Researcher: What surface of the target does the binder cover?

Modeller: A patch of beta strands and adjoining loops on acyl-ACP--UDP-N-acetylglucosamine O-acyltransferase from Alphaproteobacteria. The binder, a 72-residue miniprotein, lays two helices across it. The structures are computed, and every effect on binding is a judgement from a predicted interface, not a measurement.

Researcher: The target sequence is MHPTSIVHDGALIGNDVSIGAYSIIGPNVILGDGITIHPHVVISGHTSIGKDSNIYSFASIGFPPQDLKHSDDITYLVIGERCLIRENVTIHSGTITGNSITKIGNDCFFMVSAHIAHDCIIGNNVVLINQATLAGHTEIGDYAIIGGLSALHQHVRIGKHAFVAGMTGVEQDLIPFGIAKGVLRRCQLSGLNLIGLKRRDFSKETISLLRACYKTIFNGHNSEIIDRTKMVLNEYPNVAEVSDLANFILDKPNRNLCLPSDKNIIK

The binder starts as MSNADLITALIKRAIEHAEKNGTGKKTAENFFKFLKKTLSPEDRAKIIEFLRELEKNGDNPKIARELLKILE

This is the structural model for those sequences.
Amino acid sequence: MHPTSIVHDGALIGNDVSIGAYSIIGPNVILGDGITIHPHVVISGHTSIGKDSNIYSFASIGFPPQDLKHSDDITYLVIGERCLIRENVTIHSGTITGNSITKIGNDCFFMVSAHIAHDCIIGNNVVLINQATLAGHTEIGDYAIIGGLSALHQHVRIGKHAFVAGMTGVEQDLIPFGIAKGVLRRCQLSGLNLIGLKRRDFSKETISLLRACYKTIFNGHNSEIIDRTKMVLNEYPNVAEVSDLANFILDKPNRNLCLPSDKNIIK
Amino acid sequence: MSNADLITALIKRAIEHAEKNGTGKKTAENFFKFLKKTLSPEDRAKIIEFLRELEKNGDNPKIARELLKILE
């Protein structure tokens, strides 16, 4: 512990934790083993951080939601293991009206000045690139990447392995394995994240199958997307990636699904 | 501190918060609903065993039992 750091009474600090100069750890904070906290970090609220996470200077973690209705209500922030949290990242706790909890999984990488609002549910291996901004109640699936300067509207769901291009405003749910782009126009589903799938060592067979399923779901006619999604799920009941895609679409959402442009629909 | 030990500490605090007032109870219930969705079967079993110990030997056995029902 650096002599200028402040660790309030009540904090639970694991073994081999390093706390840099001028950092402040609040009384209700729980830190797992092997965490590195760089200088000028503030961790507040009812916040827990899993082992081996690394938090860089000027991160502000565990403060209450920005809602102007002040409350003494107790809500939680739970951050998983091996997360890398860069400078000026802000992460807020949950709301009573929402989930009461903001949750971040393992192995996440939050780049400089990313923001995670109240009640977000973030999976594992998620990347938030510089100044990515998540509004409240957003859900981010495993391995998704949110491009720099991109923003998600409240309640938006981003499916696993999806990619949001930089400078994109996302108002609608992005399917698993999908790409969203919208710099010069309204955000649209821009196909599958084939480059990302290949880098994650998805087999050629799986990628080809997902492309076929995508075409059936979004390029079909004489039926609704929901019906074609059920057909795809029934045709490939034992393929995990197809189930992930189909069940995401079939789940009851708070927001509409992000769709391809009409110009890009191939009959 | 293992992930299970960290979650155990959070559970103890959630039970205390549930005793404080109605909004603390709502937060604890929501946290347990979240745990049900996210725990591995192994970790879930360990947490259920811990809650049964708190129900038997803890300061707030009724609250521990109510929260245990959420996980079961």
């Amino acid at each position: 512990m650096h002599p200028t750091s402040i660790v309030h009474d009540g904090a639970l600090i694991g073994n081999d934790v390093s706390i840099g100069a001028y950092s402040i750890i609040g009384p209700n904070v729980i830190l797992g083993d092997g965490i590195t906290i760089h200088p000028h970090v503030v961790i507040s609220g009812h916040t827990s951080i899993g082992k081996d996470s690394n938090i860089y200077s000027f991160a502000s973690i565990g403060f209450p939601p920005q809602d102007l209705k002040h409350s003494d209500d107790i809500t939680y922030l739970v951050i998983g293991e091996r997360c890398l949290i860069r400078e000026n990242v802000t992460i807020h706790s949950g709301t009573i009206t929402g989930n009461s909890i903001t949750k971040i999984g393992n192995d996440c990488f939050f780049m400089v000045s990313a923001h995670i609002a109240h009640d977000c549910i973030i999976g594992n291996n998620v990347v938030l690139i510089n100044q990515a901004t998540l509004a409240g109640h957003t859900e981010i699936g495993d391995y998704a990447i949110i491009g720099g300067l991109s923003a998600l509207h409240q309640h938006v769901r981003i499916g696993k392995h999806a990619f949001v291009a930089g400078m994109t405003g996302v108002e609608q749910d992005l399917i698993p394995f999908g790409i969203a782009k919208g710099v010069l126009r309204r955000c649209q589903l821009s196909g599958l994240n084939l480059i990302g799938l290949k880098r994650r060592d998805f087999s050629k067979e799986t990628i080809s199958l997902l492309r076929a399923c995508y075409k059936t779901i979004f390029n079909g006619h004489n039926s609704e997307i929901i019906d074609r999604t059920k057909m795809v799920l029934n045709e490939y009941p034992n393929v995990a990636e197809v189930s992930d895609l189909a069940n995401f679409i079939l789940d009851k959402p708070n927001r509409n699904l992000c769709l391809p442009s009409d110009k890009n629909i191939i009959k | 501190m293992s992930n299970a030990d960290l979650i155990t500490a959070l559970i103890k605090r959630a039970i205390e918060h549930a005793e404080k007032n109605g909004t603390g109870k709502k937060t604890a219930e929501n946290f347990f609903k979240f745990l049900k969705k996210t725990l591995s079967p192994e970790d879930r079993a360990k947490i259920i065993e811990f809650l049964r110990e708190l129900e038997k030997n803890g300061d707030n056995p009724k609250i521990a039992r109510e929260l245990l029902k959420i996980l079961e």

What does L6V/R13Q in the binder's first helix do?

Modeller: It ranks far lower than the starting design. V6 still rests against the target's I30 and S48. R13 hydrogen-bonds to the backbone of target G10 and N28, whereas the shorter Q13 keeps only the N28 bond and leaves I30 for H46. Lost reach may matter, but the two mutations are not separated.

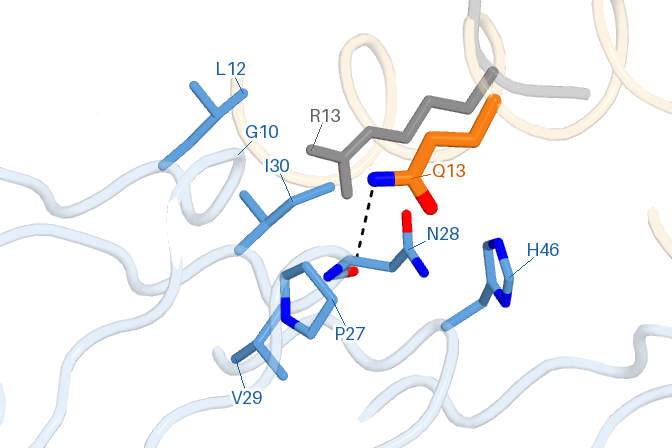
R13Q near target G10, N28 and I30, with the old side chain gray, the new one orange and target residues blue. Dashes in these pictures mark polar contacts in a single prediction; a bond that most other predictions lack is treated as absent in the text.

Researcher: And T27A, in the second helix?

Modeller: This mutant underperforms badly in silico. T27 hydrogen-bonds to the target's S100 and I74 backbone and leans on Y76. Alanine has no hydroxyl and only grazes these residues, so the lost bonds probably account for the drop.

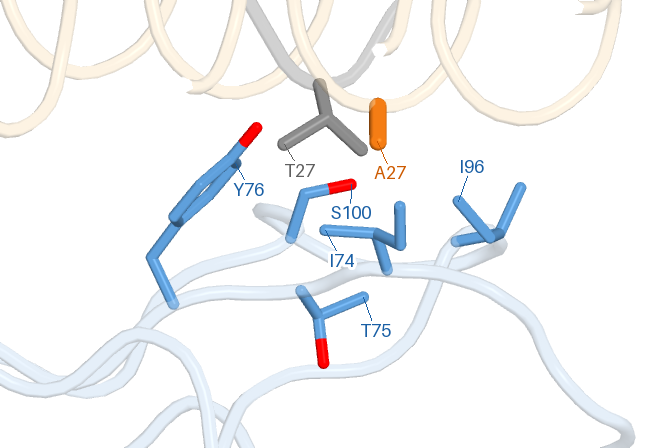
T27A beside target I74, Y76 and S100.

Researcher: How does R13V/F34L fare?

Modeller: Predicted binding is greatly reduced. V13 meets only the target's H46, and its nonpolar side chain cannot make arginine's bonds. L34 keeps target I101 and trades K103 for I121. I suspect position 13, though either mutation could contribute.

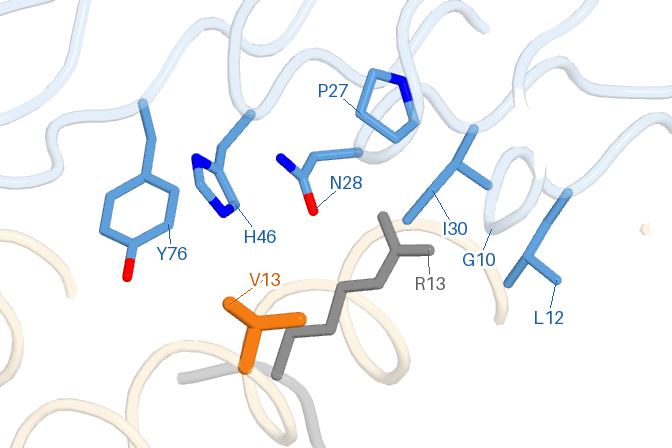
R13V with target G10, N28, I30 and H46.

Researcher: What about N3F/F34V?

Modeller: It outperforms the start in silico and becomes the parent sequence. N3 hardly reaches the target, while F3 lies against its V78. V34 retains target I101 and K103 and adds N99 and I121, so a compact branched side chain may sit better there than a ring. Binder H17 loses its contacts with target H46 and Y76, yet the pair comes out ahead.

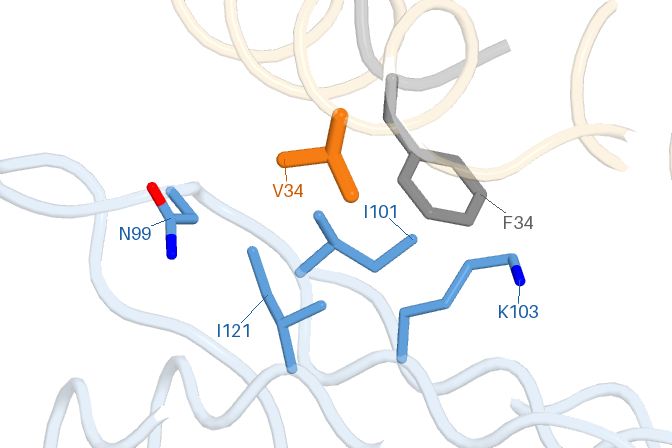
F34V among target N99, I101, K103 and I121.

Researcher: What happens with N30M?

Modeller: It is predicted to weaken binding. The binder's N30 hydrogen-bonds to target S100 and the I96 backbone, while methionine merely touches N99. This loop seems to want a polar partner.

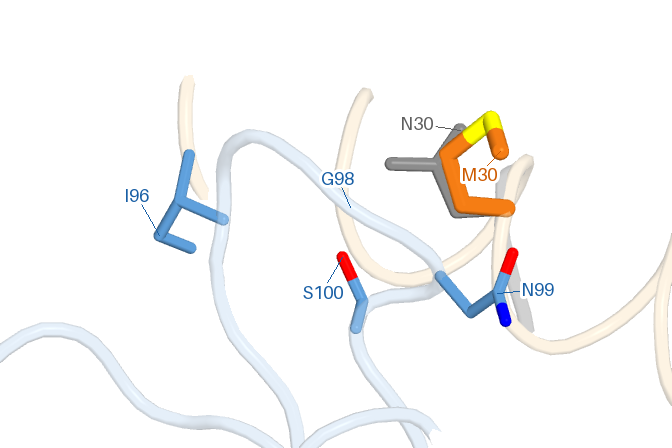
N30M beside target I96, N99 and S100.

Researcher: And R13S?

Modeller: It ranks lower than the parent sequence. Serine only brushes the target's H46 and Y76, and the bonds to G10 and N28 disappear. As a lone mutation, it points to arginine itself, whose long chain can cross target I30 and donate hydrogen bonds to backbone carbonyls.

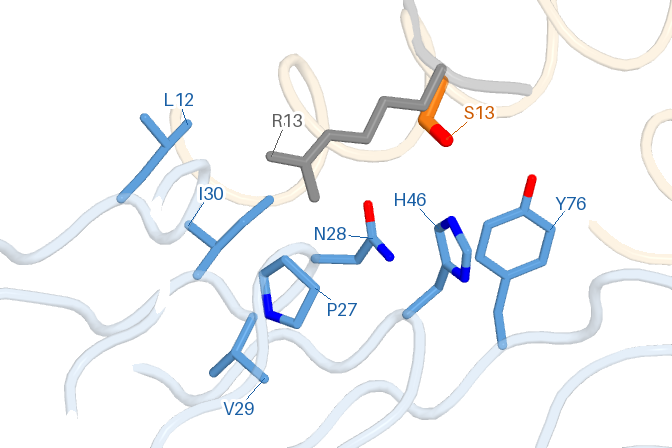
R13S with target N28, I30, H46 and Y76.

Researcher: What comes of F3Q/L10F?

Modeller: Predicted binding is essentially unchanged, so the parent sequence stays. Q3 loosens its hold on target V78. F10 keeps leucine's contacts with target I30, S48 and Y76 and spreads to H46, T47 and V78, while binder F31 loses Y76. The changes may offset each other, or neither may matter much.

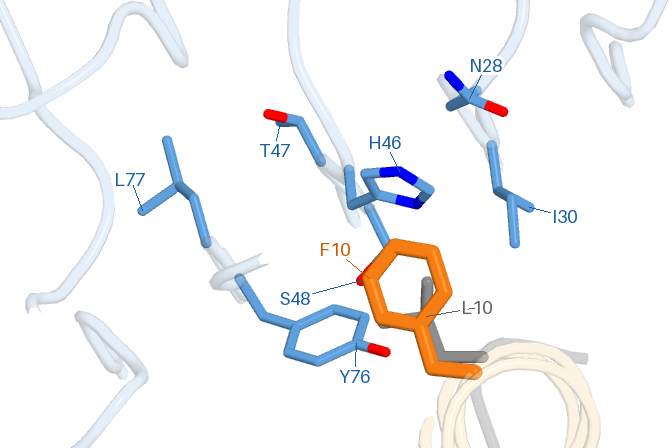
L10F against target I30, H46, S48 and Y76.

Researcher: And F3A?

Modeller: It ranks about level with the parent sequence, which is kept. Both position 3 and binder I7 lose target V78. The ring therefore looks dispensable, suggesting that V34 supplies most of the earlier gain.

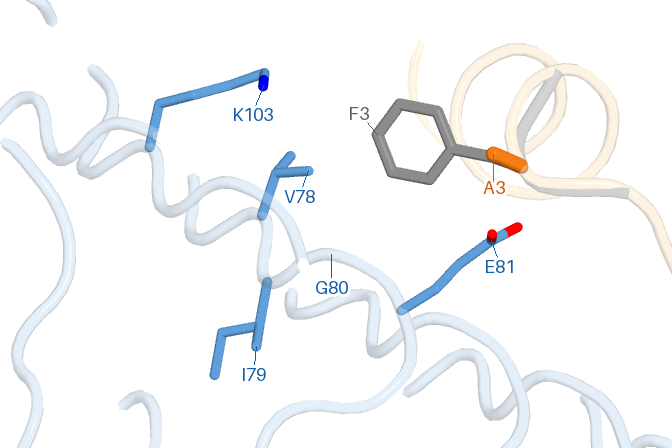
F3A near target V78 and E81.

Researcher: How about L6Y/T38S?

Modeller: That pair is predicted to weaken binding sharply. Y6 keeps target I30 and G32 and adds G50, and S38 still meets target K103. Elsewhere, binder F3 loses V78 and binder L35 loses K103. The larger tyrosine might shift the helix, but the contacts do not explain so steep a fall.

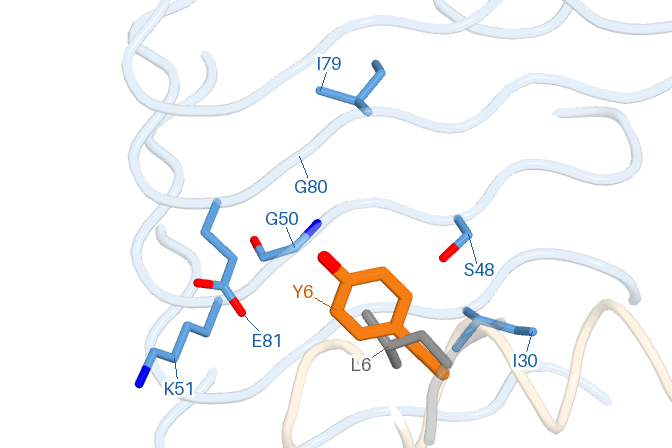
L6Y with target I30, S48 and G50.

Researcher: What does A14L do?

Modeller: Predicted binding holds steady, and the mutation is not kept. Leucine reaches the target's Y76, which alanine only skims, and binder F31 gains target V78. There seems to be room here, but no reward for filling it.

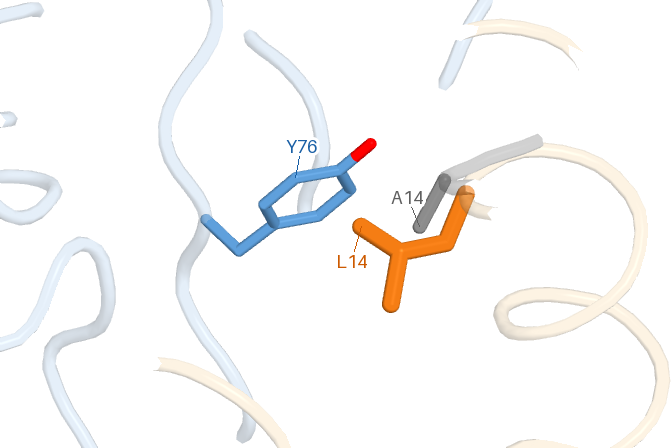
A14L next to target Y76.

Researcher: And L10A/G24Q?

Modeller: Predicted binding is improved, and this mutant becomes the parent sequence. A10 largely gives up leucine's contacts with target I30, S48 and Y76. Q24 lies along target I74 and hydrogen-bonds to its backbone, where glycine had no lasting contact. Binder L6 also picks up target S48, and R13 picks up L12. The new bond may help, as may a smaller residue letting the first helix settle, but neither mutation is tested alone.

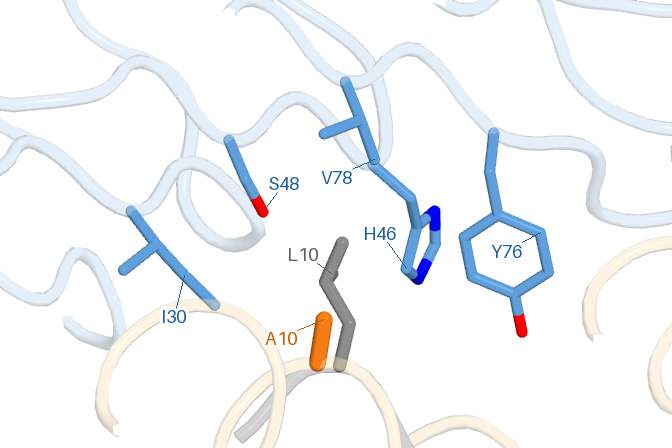
L10A facing target I30, S48 and Y76.

Researcher: What about Q24E/T38N?

Modeller: It ranks far lower, and the binder cannot be placed reliably, so there are no new contacts to read. Glutamate cannot donate a hydrogen bond as Q24 can, and it would bring negative charge near the target's D73. Replacing T38, which touches target K103, could also be responsible.

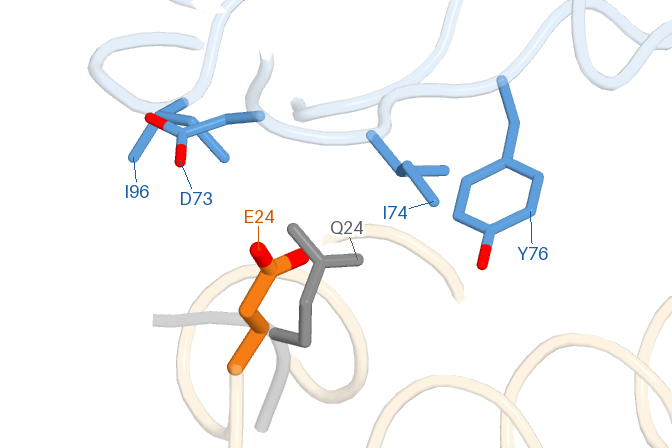
Q24E near target D73 and I74.

Researcher: And R13I/T38V?

Modeller: It underperforms heavily in silico, again without a trustworthy bound position. Isoleucine cannot supply arginine's bonds to target G10 and N28, which fits the other replacements at position 13. Valine also removes T38's hydroxyl beside target K103, so the cause may be shared.

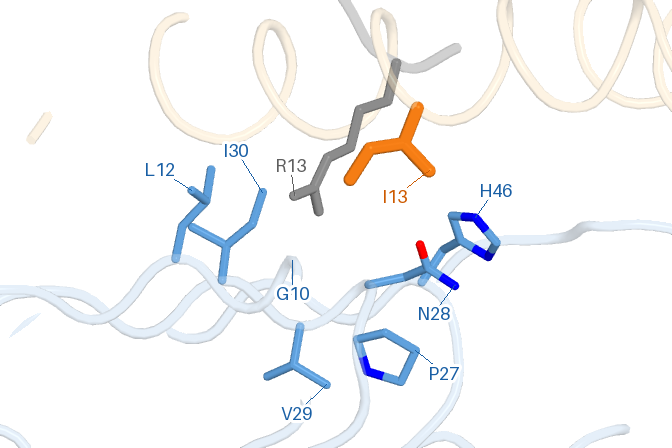
R13I with target G10, L12, N28 and I30.

Researcher: What does T27A do in the current parent sequence?

Modeller: Here it is predicted to strengthen binding, and it is carried forward. In this background T27 touches target Y76 and S100 but no longer forms hydrogen bonds, so removing it probably costs little, especially with Q24 now bonding to target I74. A27 makes only faint contact, and binder N30 regains its bond to the target's I96 backbone. That bond also appears in the earlier T27A mutant, so it cannot explain the reversal alone.

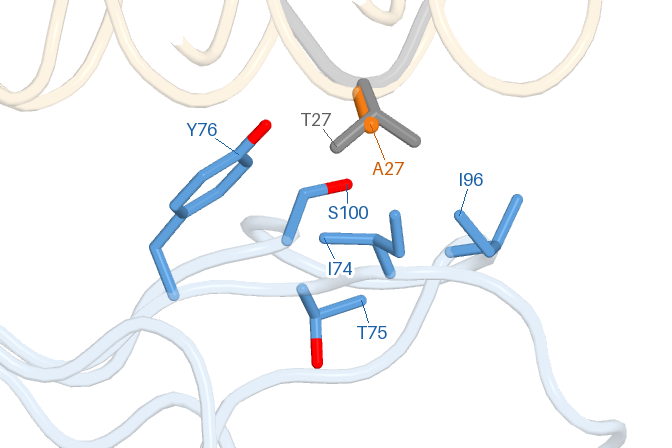
T27A with target I74, Y76, I96 and S100.

Researcher: And A9Q?

Modeller: It ranks about the same and is not retained. Glutamine reaches the target's L12, which alanine scarcely meets, with no evident benefit.

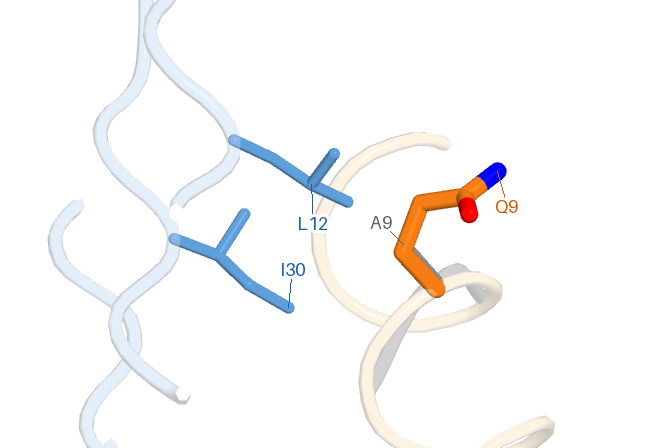
A9Q near target L12 and I30.

Researcher: Which design comes out best overall?

Modeller: The one carrying N3F/L10A/G24Q/T27A/F34V. It ranks far higher than the start, and its interface is predicted with confidence.

Its sequence is MSFADLITAAIKRAIEHAEKNGTQKKAAENFFKVLKKTLSPEDRAKIIEFLRELEKNGDNPKIARELLKILE

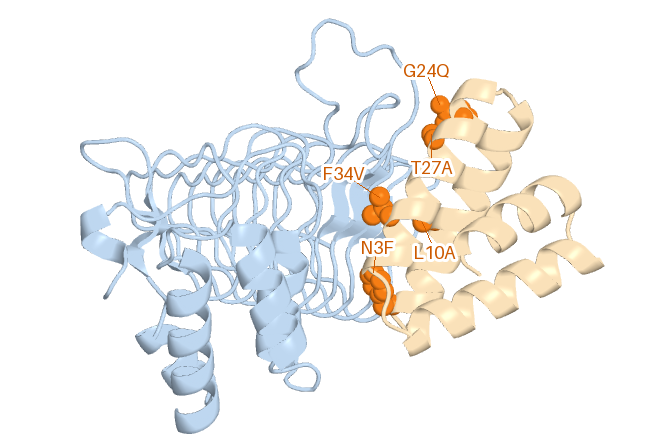
The final complex, with the target pale blue, the binder pale orange and the side chains that differ from the start as orange spheres.

Researcher: So what does this target want from a binder?

Modeller: The predictions favor hydrogen bonds to its loops, with modest nonpolar side chains over its strands. Keep binder R13 for the backbone of target G10 and N28, and binder N30 for target I96, G98 and S100. Binder L6 covers target I30 and S48, F31 covers Y76, V78 and I101, and a compact V34 fits by I101 and I121. A neutral Q24 along target I74 is favored together with a small residue at position 10. Position 27 favors threonine while its hydroxyl has partners, and alanine once it has none.

Avoid shortening R13 or making position 30 nonpolar. Be wary of an acid at 24 and of replacing L6 or T38, although that evidence comes only from paired mutations. Extra bulk at binder positions 3, 9 and 14 adds contact without improving predicted binding.